The site on this archaeal acylphosphatase posed a problem of mixed chemistry. It offered an exposed strand, whose backbone could pair with another strand, next to a helical surface rich in lysine and arginine, with a few nonpolar side chains between them. A binder had to satisfy backbone hydrogen bonds, charges and oily surface in a single arrangement.

Target sequence: MTDCVKTAIIRIGWGTLDEELITAEVRFSGKVQGVNFRRNASYVSARYGVTGWIRNAEDGTVEACFSGTKTSVMEVIRECRDLPGAMVSGSQVRLANYTDYREFSIRR

Starting design, a 93-residue minibinder: LSPAQRKVIEATRRRLEENAGGRYEVESVTIERGSDGEDILNVILLVPADISNKEYDRINDESMSIIEESIRDRPELKAVGEPSPSLQINRKQ

Here is the predicted structure of the unmutated complex.
Amino acid sequence: MTDCVKTAIIRIGWGTLDEELITAEVRFSGKVQGVNFRRNASYVSARYGVTGWIRNAEDGTVEACFSGTKTSVMEVIRECRDLPGAMVSGSQVRLANYTDYREFSIRR
Amino acid sequence: LSPAQRKVIEATRRRLEENAGGRYEVESVTIERGSDGEDILNVILLVPADISNKEYDRINDESMSIIEESIRDRPELKAVGEPSPSLQINRKQ
């Protein structure tokens, strides 16, 4: 077992589900700046209980860090590829050890 | 690169290619040192420009699982630098 992995215990129906807490470092490419991407991503993150941060990068991409359960983080990433007004041409997703953030923040 | 790191690169590429079924191409599978000093198993795939977002997401989920399993299947990596998985999927121009 990877020793520093935190686990959230989720009870579903008649069972108990341990779900790994992760951090995903993501870079979104395409028409992603100037289209409310960061604000819309923060709303998506809040719905899934995902914390972290998001910012515009100098190269025209959007960088984000999403922390939460693996399921929630992957759902946030998936929804971010479909945000209104944006045209996401691709993304890079790196899975990393969990970093605990208190909130999801928009960085300049 | 250690022998274990070379083997995980080869195994990951092979498994990704076996899974592709014409839906994507494996552009590269490498191990790189990240800015934080951590080794990264970096995979780049190419998909058709007109692929739907749903199929993009499916390829992403399948491929990330393959990368993670390839690392997990080789516990000897812990002694020489277990890489974190990274997946980039680019649409063809």

In the starting model, the binder's third strand paired with the target's Ser91, Val93 and Leu95. Its second helix brought acidic side chains to the target's Lys70, Arg78 and Arg81, while several binder residues gathered around the target's Arg94. All structures and changes in binding described here were computed, and none was measured. Each step made one or more swaps in the best binder so far, the incumbent, and was compared with it.

## Step 1: P85L+S86E

In the binder's third strand, Pro85 made a backbone hydrogen bond to the target's Leu95 and rested against it. Its neighbor Ser86 hydrogen-bonded to the target's Gln92 and touched Arg94. Replacing them with leucine and glutamate was predicted to impair binding severely. The variant could not be placed on the target with confidence, so its contacts were unknown. Proline may have held the strand in shape for pairing, but the two swaps could not be separated.

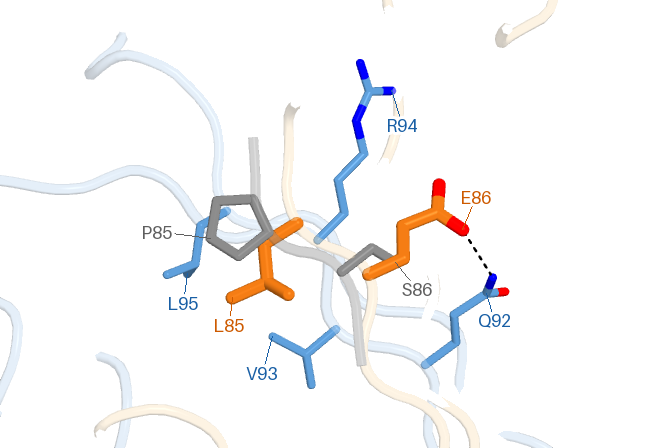
P85L+S86E beside target residues Gln92 to Leu95, with old side chains in gray, new ones in orange and the target's residues in blue. Only one of the repeated predictions is pictured each time, with dashes for its possible hydrogen bonds; the text follows the consensus of the predictions, so the two can differ.

## Step 2: E38N

Glu38, in the binder's second strand, formed a salt bridge with the target's Arg94. With asparagine there, predicted affinity was higher, and the variant became the incumbent. Asn38 hardly reached the arginine, so the contacts did not explain the gain. Binder Asp36 also paired with Arg94, which may have made another acid redundant.

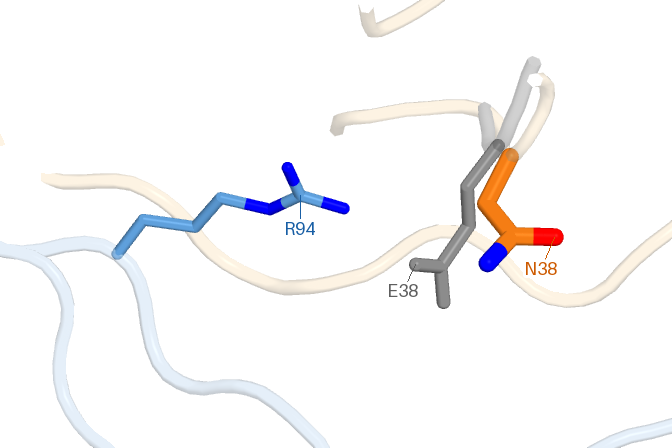
E38N and the target's Arg94.

## Step 3: I89V

Ile89, in the binder's third strand, was joined backbone to backbone with the target's Ser91. Shortening it to valine was strongly favored by the calculation, and the swap was kept. The backbone bond remained. In the binder's second helix, Asn60 gained a hydrogen bond and packing with the target's Arg81, and Asn53 settled against Asp82, while Tyr56 left Gly90. Valine suits a strand and is slightly smaller, so it may have let the helix seat differently.

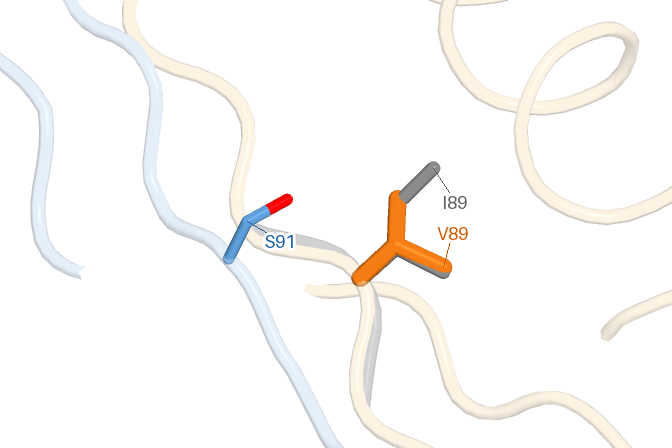
I89V and the target's Ser91.

## Step 4: E68P+S86V

Binder Glu68, in the second helix, made a salt bridge with the target's Lys70 and lay against Leu95, while binder Ser86 hydrogen-bonded to Gln92 and touched Arg94. With proline and valine in their places, the design was far less likely to bind, by the model. Pro68 lost the bridge and only grazed Leu95. Val86 touched Gln92 and Arg94 but had no hydroxyl to offer, and binder Tyr56 lost a hydrogen bond to the target's Ser91. Either swap could have contributed.

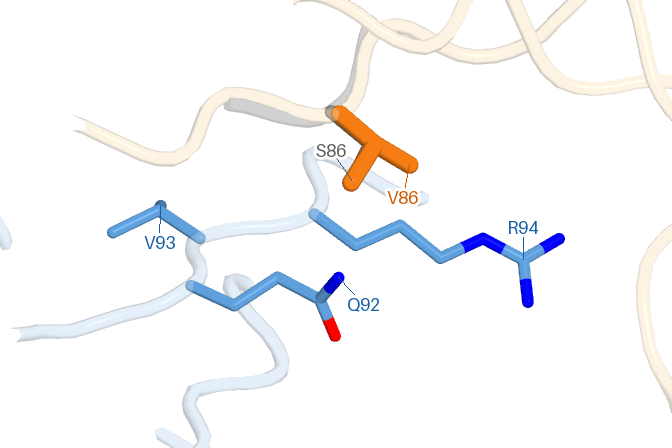
S86V with the target's Gln92, Val93 and Arg94.

## Step 5: I40A

Ile40, in the binder's second strand, leaned on the target's Arg94. Trimming it to alanine left predicted affinity about the same, and the incumbent stayed. Ala40 scarcely touched the arginine, suggesting that this packing contributed little.

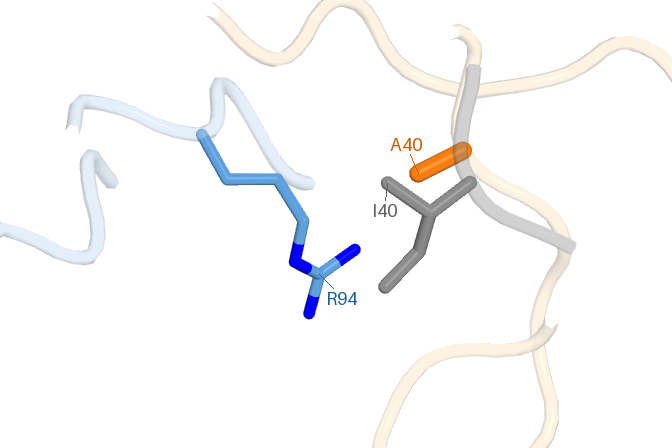
I40A and the target's Arg94.

## Step 6: I40V+L87F

Alongside a swap of that same Ile40 to valine, binder Leu87, whose backbone paired with the target's Val93, became phenylalanine. The combination was heavily disfavored by the calculation. Val40 still touched Arg94, and Phe87 kept the backbone bond while adding packing on Val93. However, binder Met64 lost Val93 and met the target's Met74, and binder Glu68 came off Leu95. Since alanine had been tolerated at 40, the likelier cause was the ring crowding the helix, though it was not tested alone.

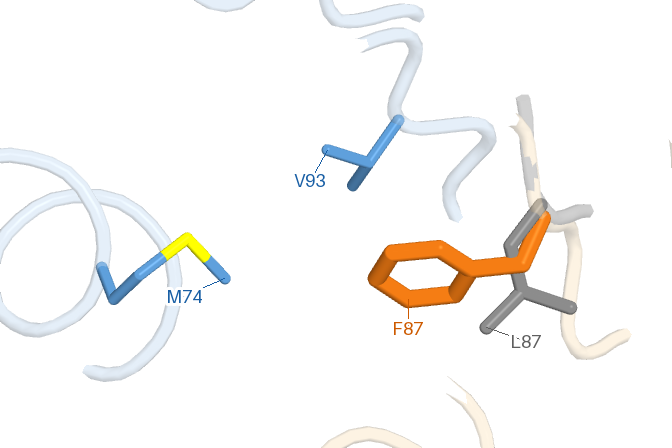
L87F with the target's Met74 and Val93.

## Step 7: G34A

Gly34, in the binder's first strand, had no lasting contact with the target. Alanine made no appreciable difference to predicted binding and was not adopted. Its methyl group just brushed the target's Arg94, and binder Asn53 lost its packing on Asp82. The position appeared peripheral.

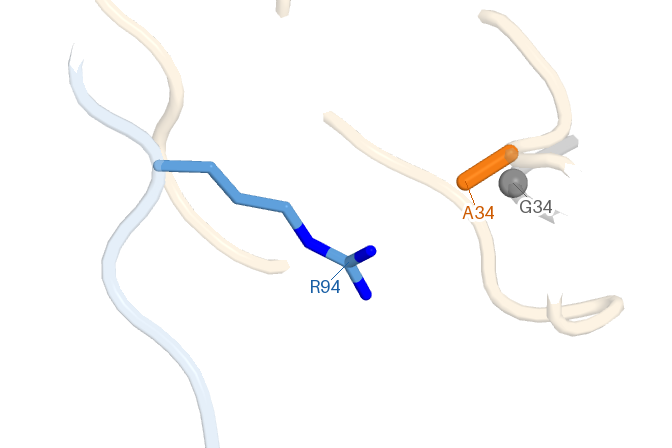
G34A and the target's Arg94.

## Step 8: E68P

Here binder Glu68, partner of the target's Lys70 and Leu95, became proline with no accompanying swap. Predicted affinity was much lower. Pro68 had no salt bridge and little contact with Leu95, and farther along the helix, binder Asn60 and Asn53 lost contacts with the target's Arg81 and Asp82. Proline lacks both the charge and the amide hydrogen that a helix uses, so it probably distorted the helix as well as removing the bridge. This swap alone could have accounted for step 4.

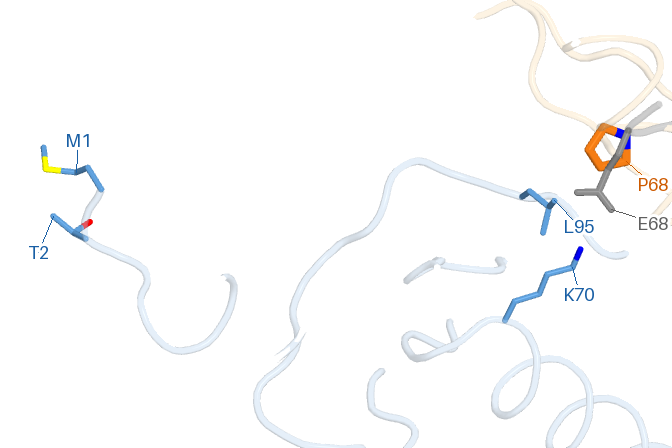
E68P with the target's Met1, Thr2, Lys70 and Leu95.

## Step 9: R72V+S86D

Arg72, in the binder's second helix, made no steady target contact, whereas binder Ser86 engaged Gln92 and Arg94. With valine and aspartate, the design was about as likely to bind, by the model, and the incumbent held. Val72 stayed clear of the target. Asp86 preserved the hydrogen bond to Gln92 and touched both target residues, and binder Arg91 gained a hydrogen bond to the backbone of the target's Val88. But binder Asp36 and Ser84 lost their bonds to Arg94, so gains and losses may have canceled.

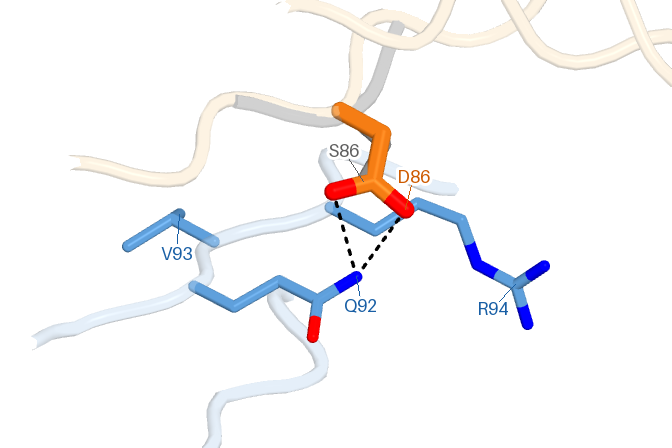
S86D with the target's Gln92, Val93 and Arg94.

## Step 10: I67W+L87Q

Binder Ile67, in the second helix, had no regular contact with the target, and binder Leu87 paired with the backbone of Val93. Tryptophan and glutamine at these positions were predicted to weaken binding greatly. No reliable bound arrangement emerged. A bulky ring and a polar amide replacing aliphatic side chains may have upset the packing between the binder's helix and sheet, but neither was isolated.

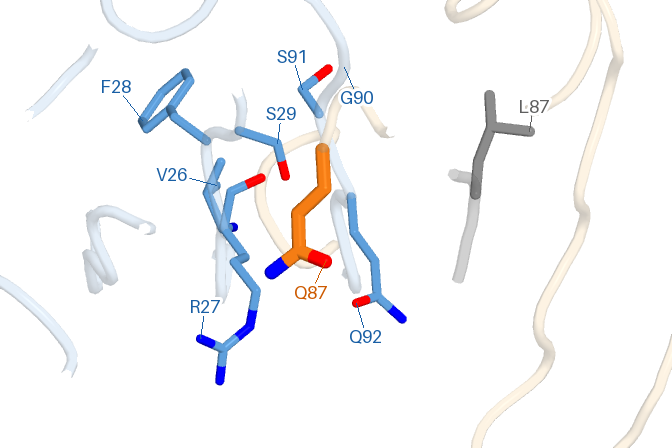
L87Q laid onto the earlier design's pose, with target residues Val26 to Ser29 and Gly90 to Gln92.

## Step 11: E69F+Q88M

Glu69, in the binder's second helix, did not hold on to the target, while Gln88, in its third strand, lay against the target's Gln92. The change to phenylalanine and methionine was disfavored by the calculation. Phe69 found no partner, and Met88 kept the contact with Gln92. Binder Asn60 released the target's Arg81, and binder Tyr56 traded a hydrogen bond with Ser91 for packing on Gly90. The helix seemed to have shifted, though which swap moved it was unclear.

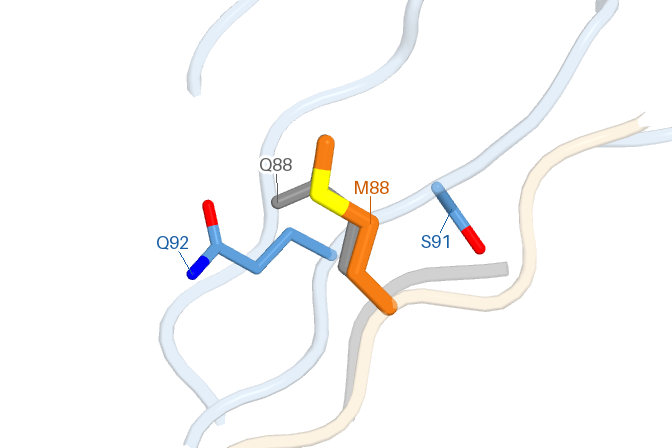
Q88M with the target's Ser91 and Gln92.

## Step 12: I40E+Q88Y

Binder Ile40 and Gln88, which rested on the target's Arg94 and Gln92 respectively, became glutamate and tyrosine. Predicted affinity fell. Glu40 added a salt bridge to Arg94, and Tyr88 spread across the target's Gly90, Ser91 and Gln92. Yet binder Val89 and Arg91 lost their backbone bonds to the target's Ser91 and Ser89. The ring may have pried that end of the strand away, at a cost the new contacts did not repay.

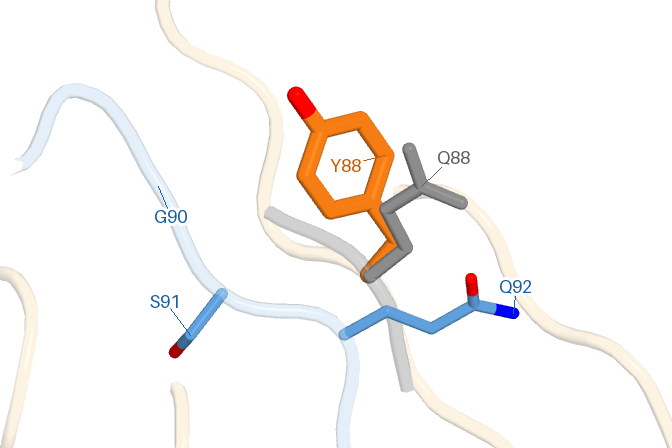
Q88Y with the target's Gly90, Ser91 and Gln92.

## Step 13: E68M+S84Y

Binder Glu68 bridged to the target's Lys70 and touched Leu95, and Ser84, in the binder's third strand, hydrogen-bonded to Arg94. Methionine and tyrosine made the design much less likely to bind, by the model. Met68 touched Lys70 and Leu95 without pairing charges. Tyr84 left Arg94 to lie on the target's Ala96 and hydrogen-bond to Asn97. Methionine is comfortable in helices, so the result hinted that the charge at 68 mattered, although Tyr84 could also have been responsible.

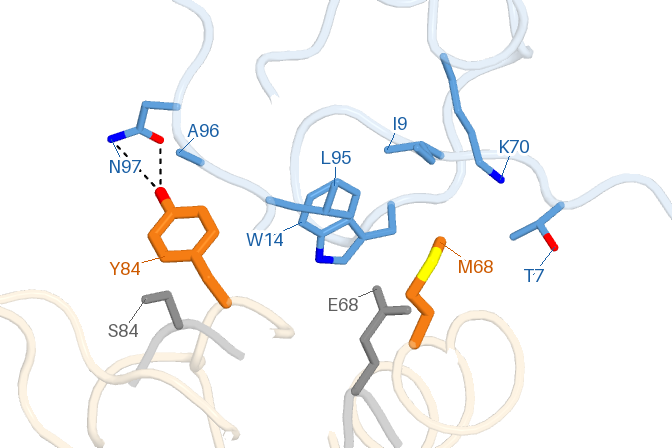
E68M+S84Y with the target's Thr7, Ile9, Trp14, Lys70 and Leu95 to Asn97.

## Step 14: R72E

Binder Arg72, which had no persistent target partner, was reversed in charge to glutamate. The calculation was essentially indifferent, and the incumbent remained. Glu72 also made no steady contact, consistent with a position outside the interface.

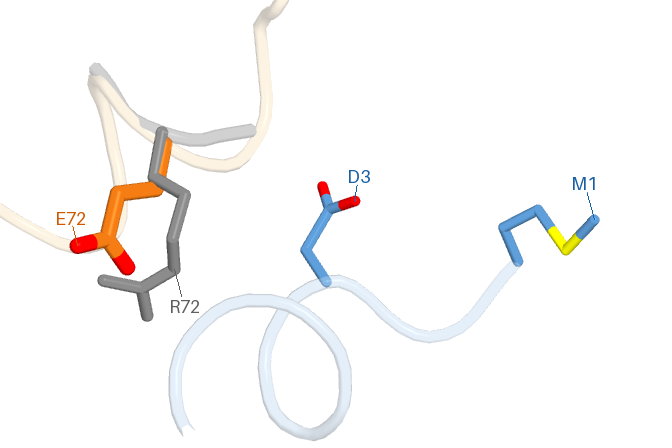
R72E with the target's Met1 and Asp3.

## Step 15: R91I

Arg91, at the end of the binder's third strand, shared a backbone hydrogen bond with the target's Ser89 and packed against it. Isoleucine was predicted to impair binding sharply. The model gave no trustworthy pose from which to read a cause. Isoleucine could in principle make the same backbone bond, so the length, flexibility or polarity of arginine probably mattered.

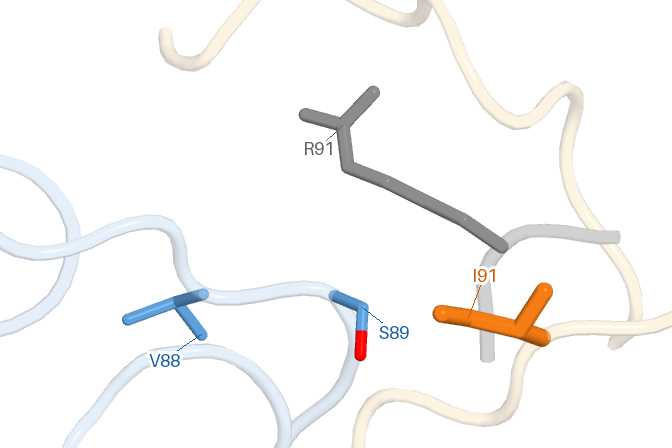
R91I laid onto the earlier design's pose, with the target's Val88 and Ser89.

## Step 16: N60F+Q88E

Binder Asn60 hydrogen-bonded to and touched the target's Arg81, and binder Gln88 lay against Gln92. Phenylalanine and glutamate together were predicted to improve binding, and this variant became the incumbent. Phe60 gave up the hydrogen bond but packed on both Arg81 and the target's Val93, while Glu88 stayed against Gln92. An aromatic ring suits an arginine's flat face and a neighboring valine, and glutamate suits a basic site, so either swap might have supplied the gain.

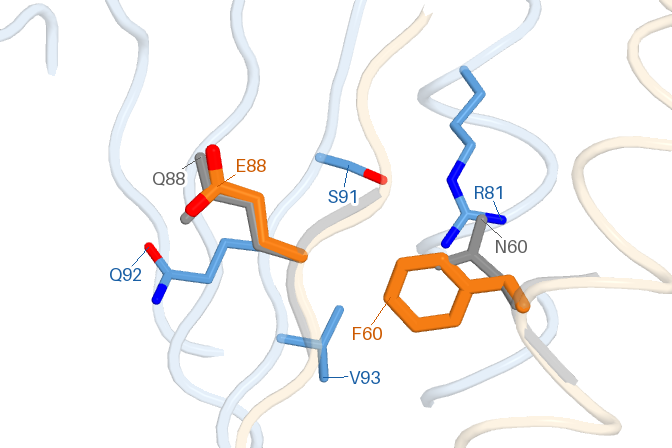
N60F+Q88E with the target's Arg81, Ser91, Gln92 and Val93.

## The resulting design

The best design overall carried E38N, I89V and N60F+Q88E. Its predicted affinity was far higher than that of the starting design, and its interface was modelled with confidence.

Final sequence: LSPAQRKVIEATRRRLEENAGGRYEVESVTIERGSDGNDILNVILLVPADISNKEYDRIFDESMSIIEESIRDRPELKAVGEPSPSLEVNRKQ

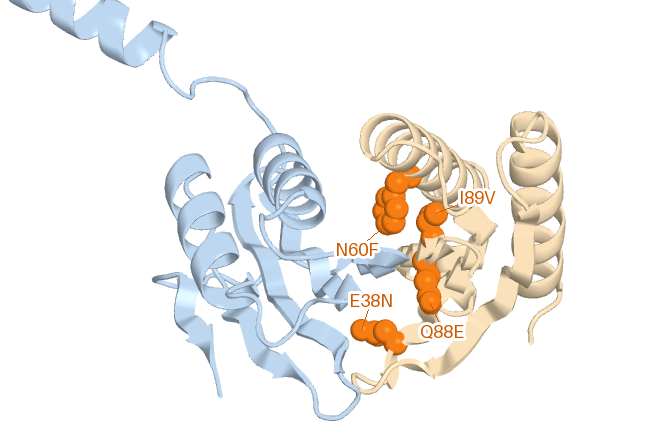
The whole final complex, with the target in pale blue, the binder in pale orange and side chains that differ from the start as orange spheres.

## What this target wants

The predictions favored an intact strand pairing, with binder Pro85, Leu87, Val89 and Arg91 running along the target's Leu95, Val93, Ser91 and Ser89. Side chains mattered even where the bond was through the backbone: valine was preferred to isoleucine at 89, and so was arginine at 91. Between these, the favored design had small, polar Ser86 and Glu88 facing the target's Gln92.

On the binder's helix, the calculations favored keeping Glu68 opposite the target's Lys70. Asp57 and Asp61 paired with Arg81 and Arg78, and Asn53, Tyr56 and Met64 also contacted the target, though none of these was varied. Phenylalanine at 60, accompanied by Glu88, linked the target's Arg81 and Val93. Around Arg94, neutral asparagine was preferred to an acid at binder position 38, while 34, 40 and the outlying 72 tolerated the single swaps tried.

The predictions argued against proline at binder position 68 and isoleucine at 91. Less certainly, because the swaps came in pairs, they argued against replacing Pro85 or Leu87 and against large rings at 67, 84 or 88. Extra side-chain contacts were not favored when strand pairing or helix contacts were lost in exchange.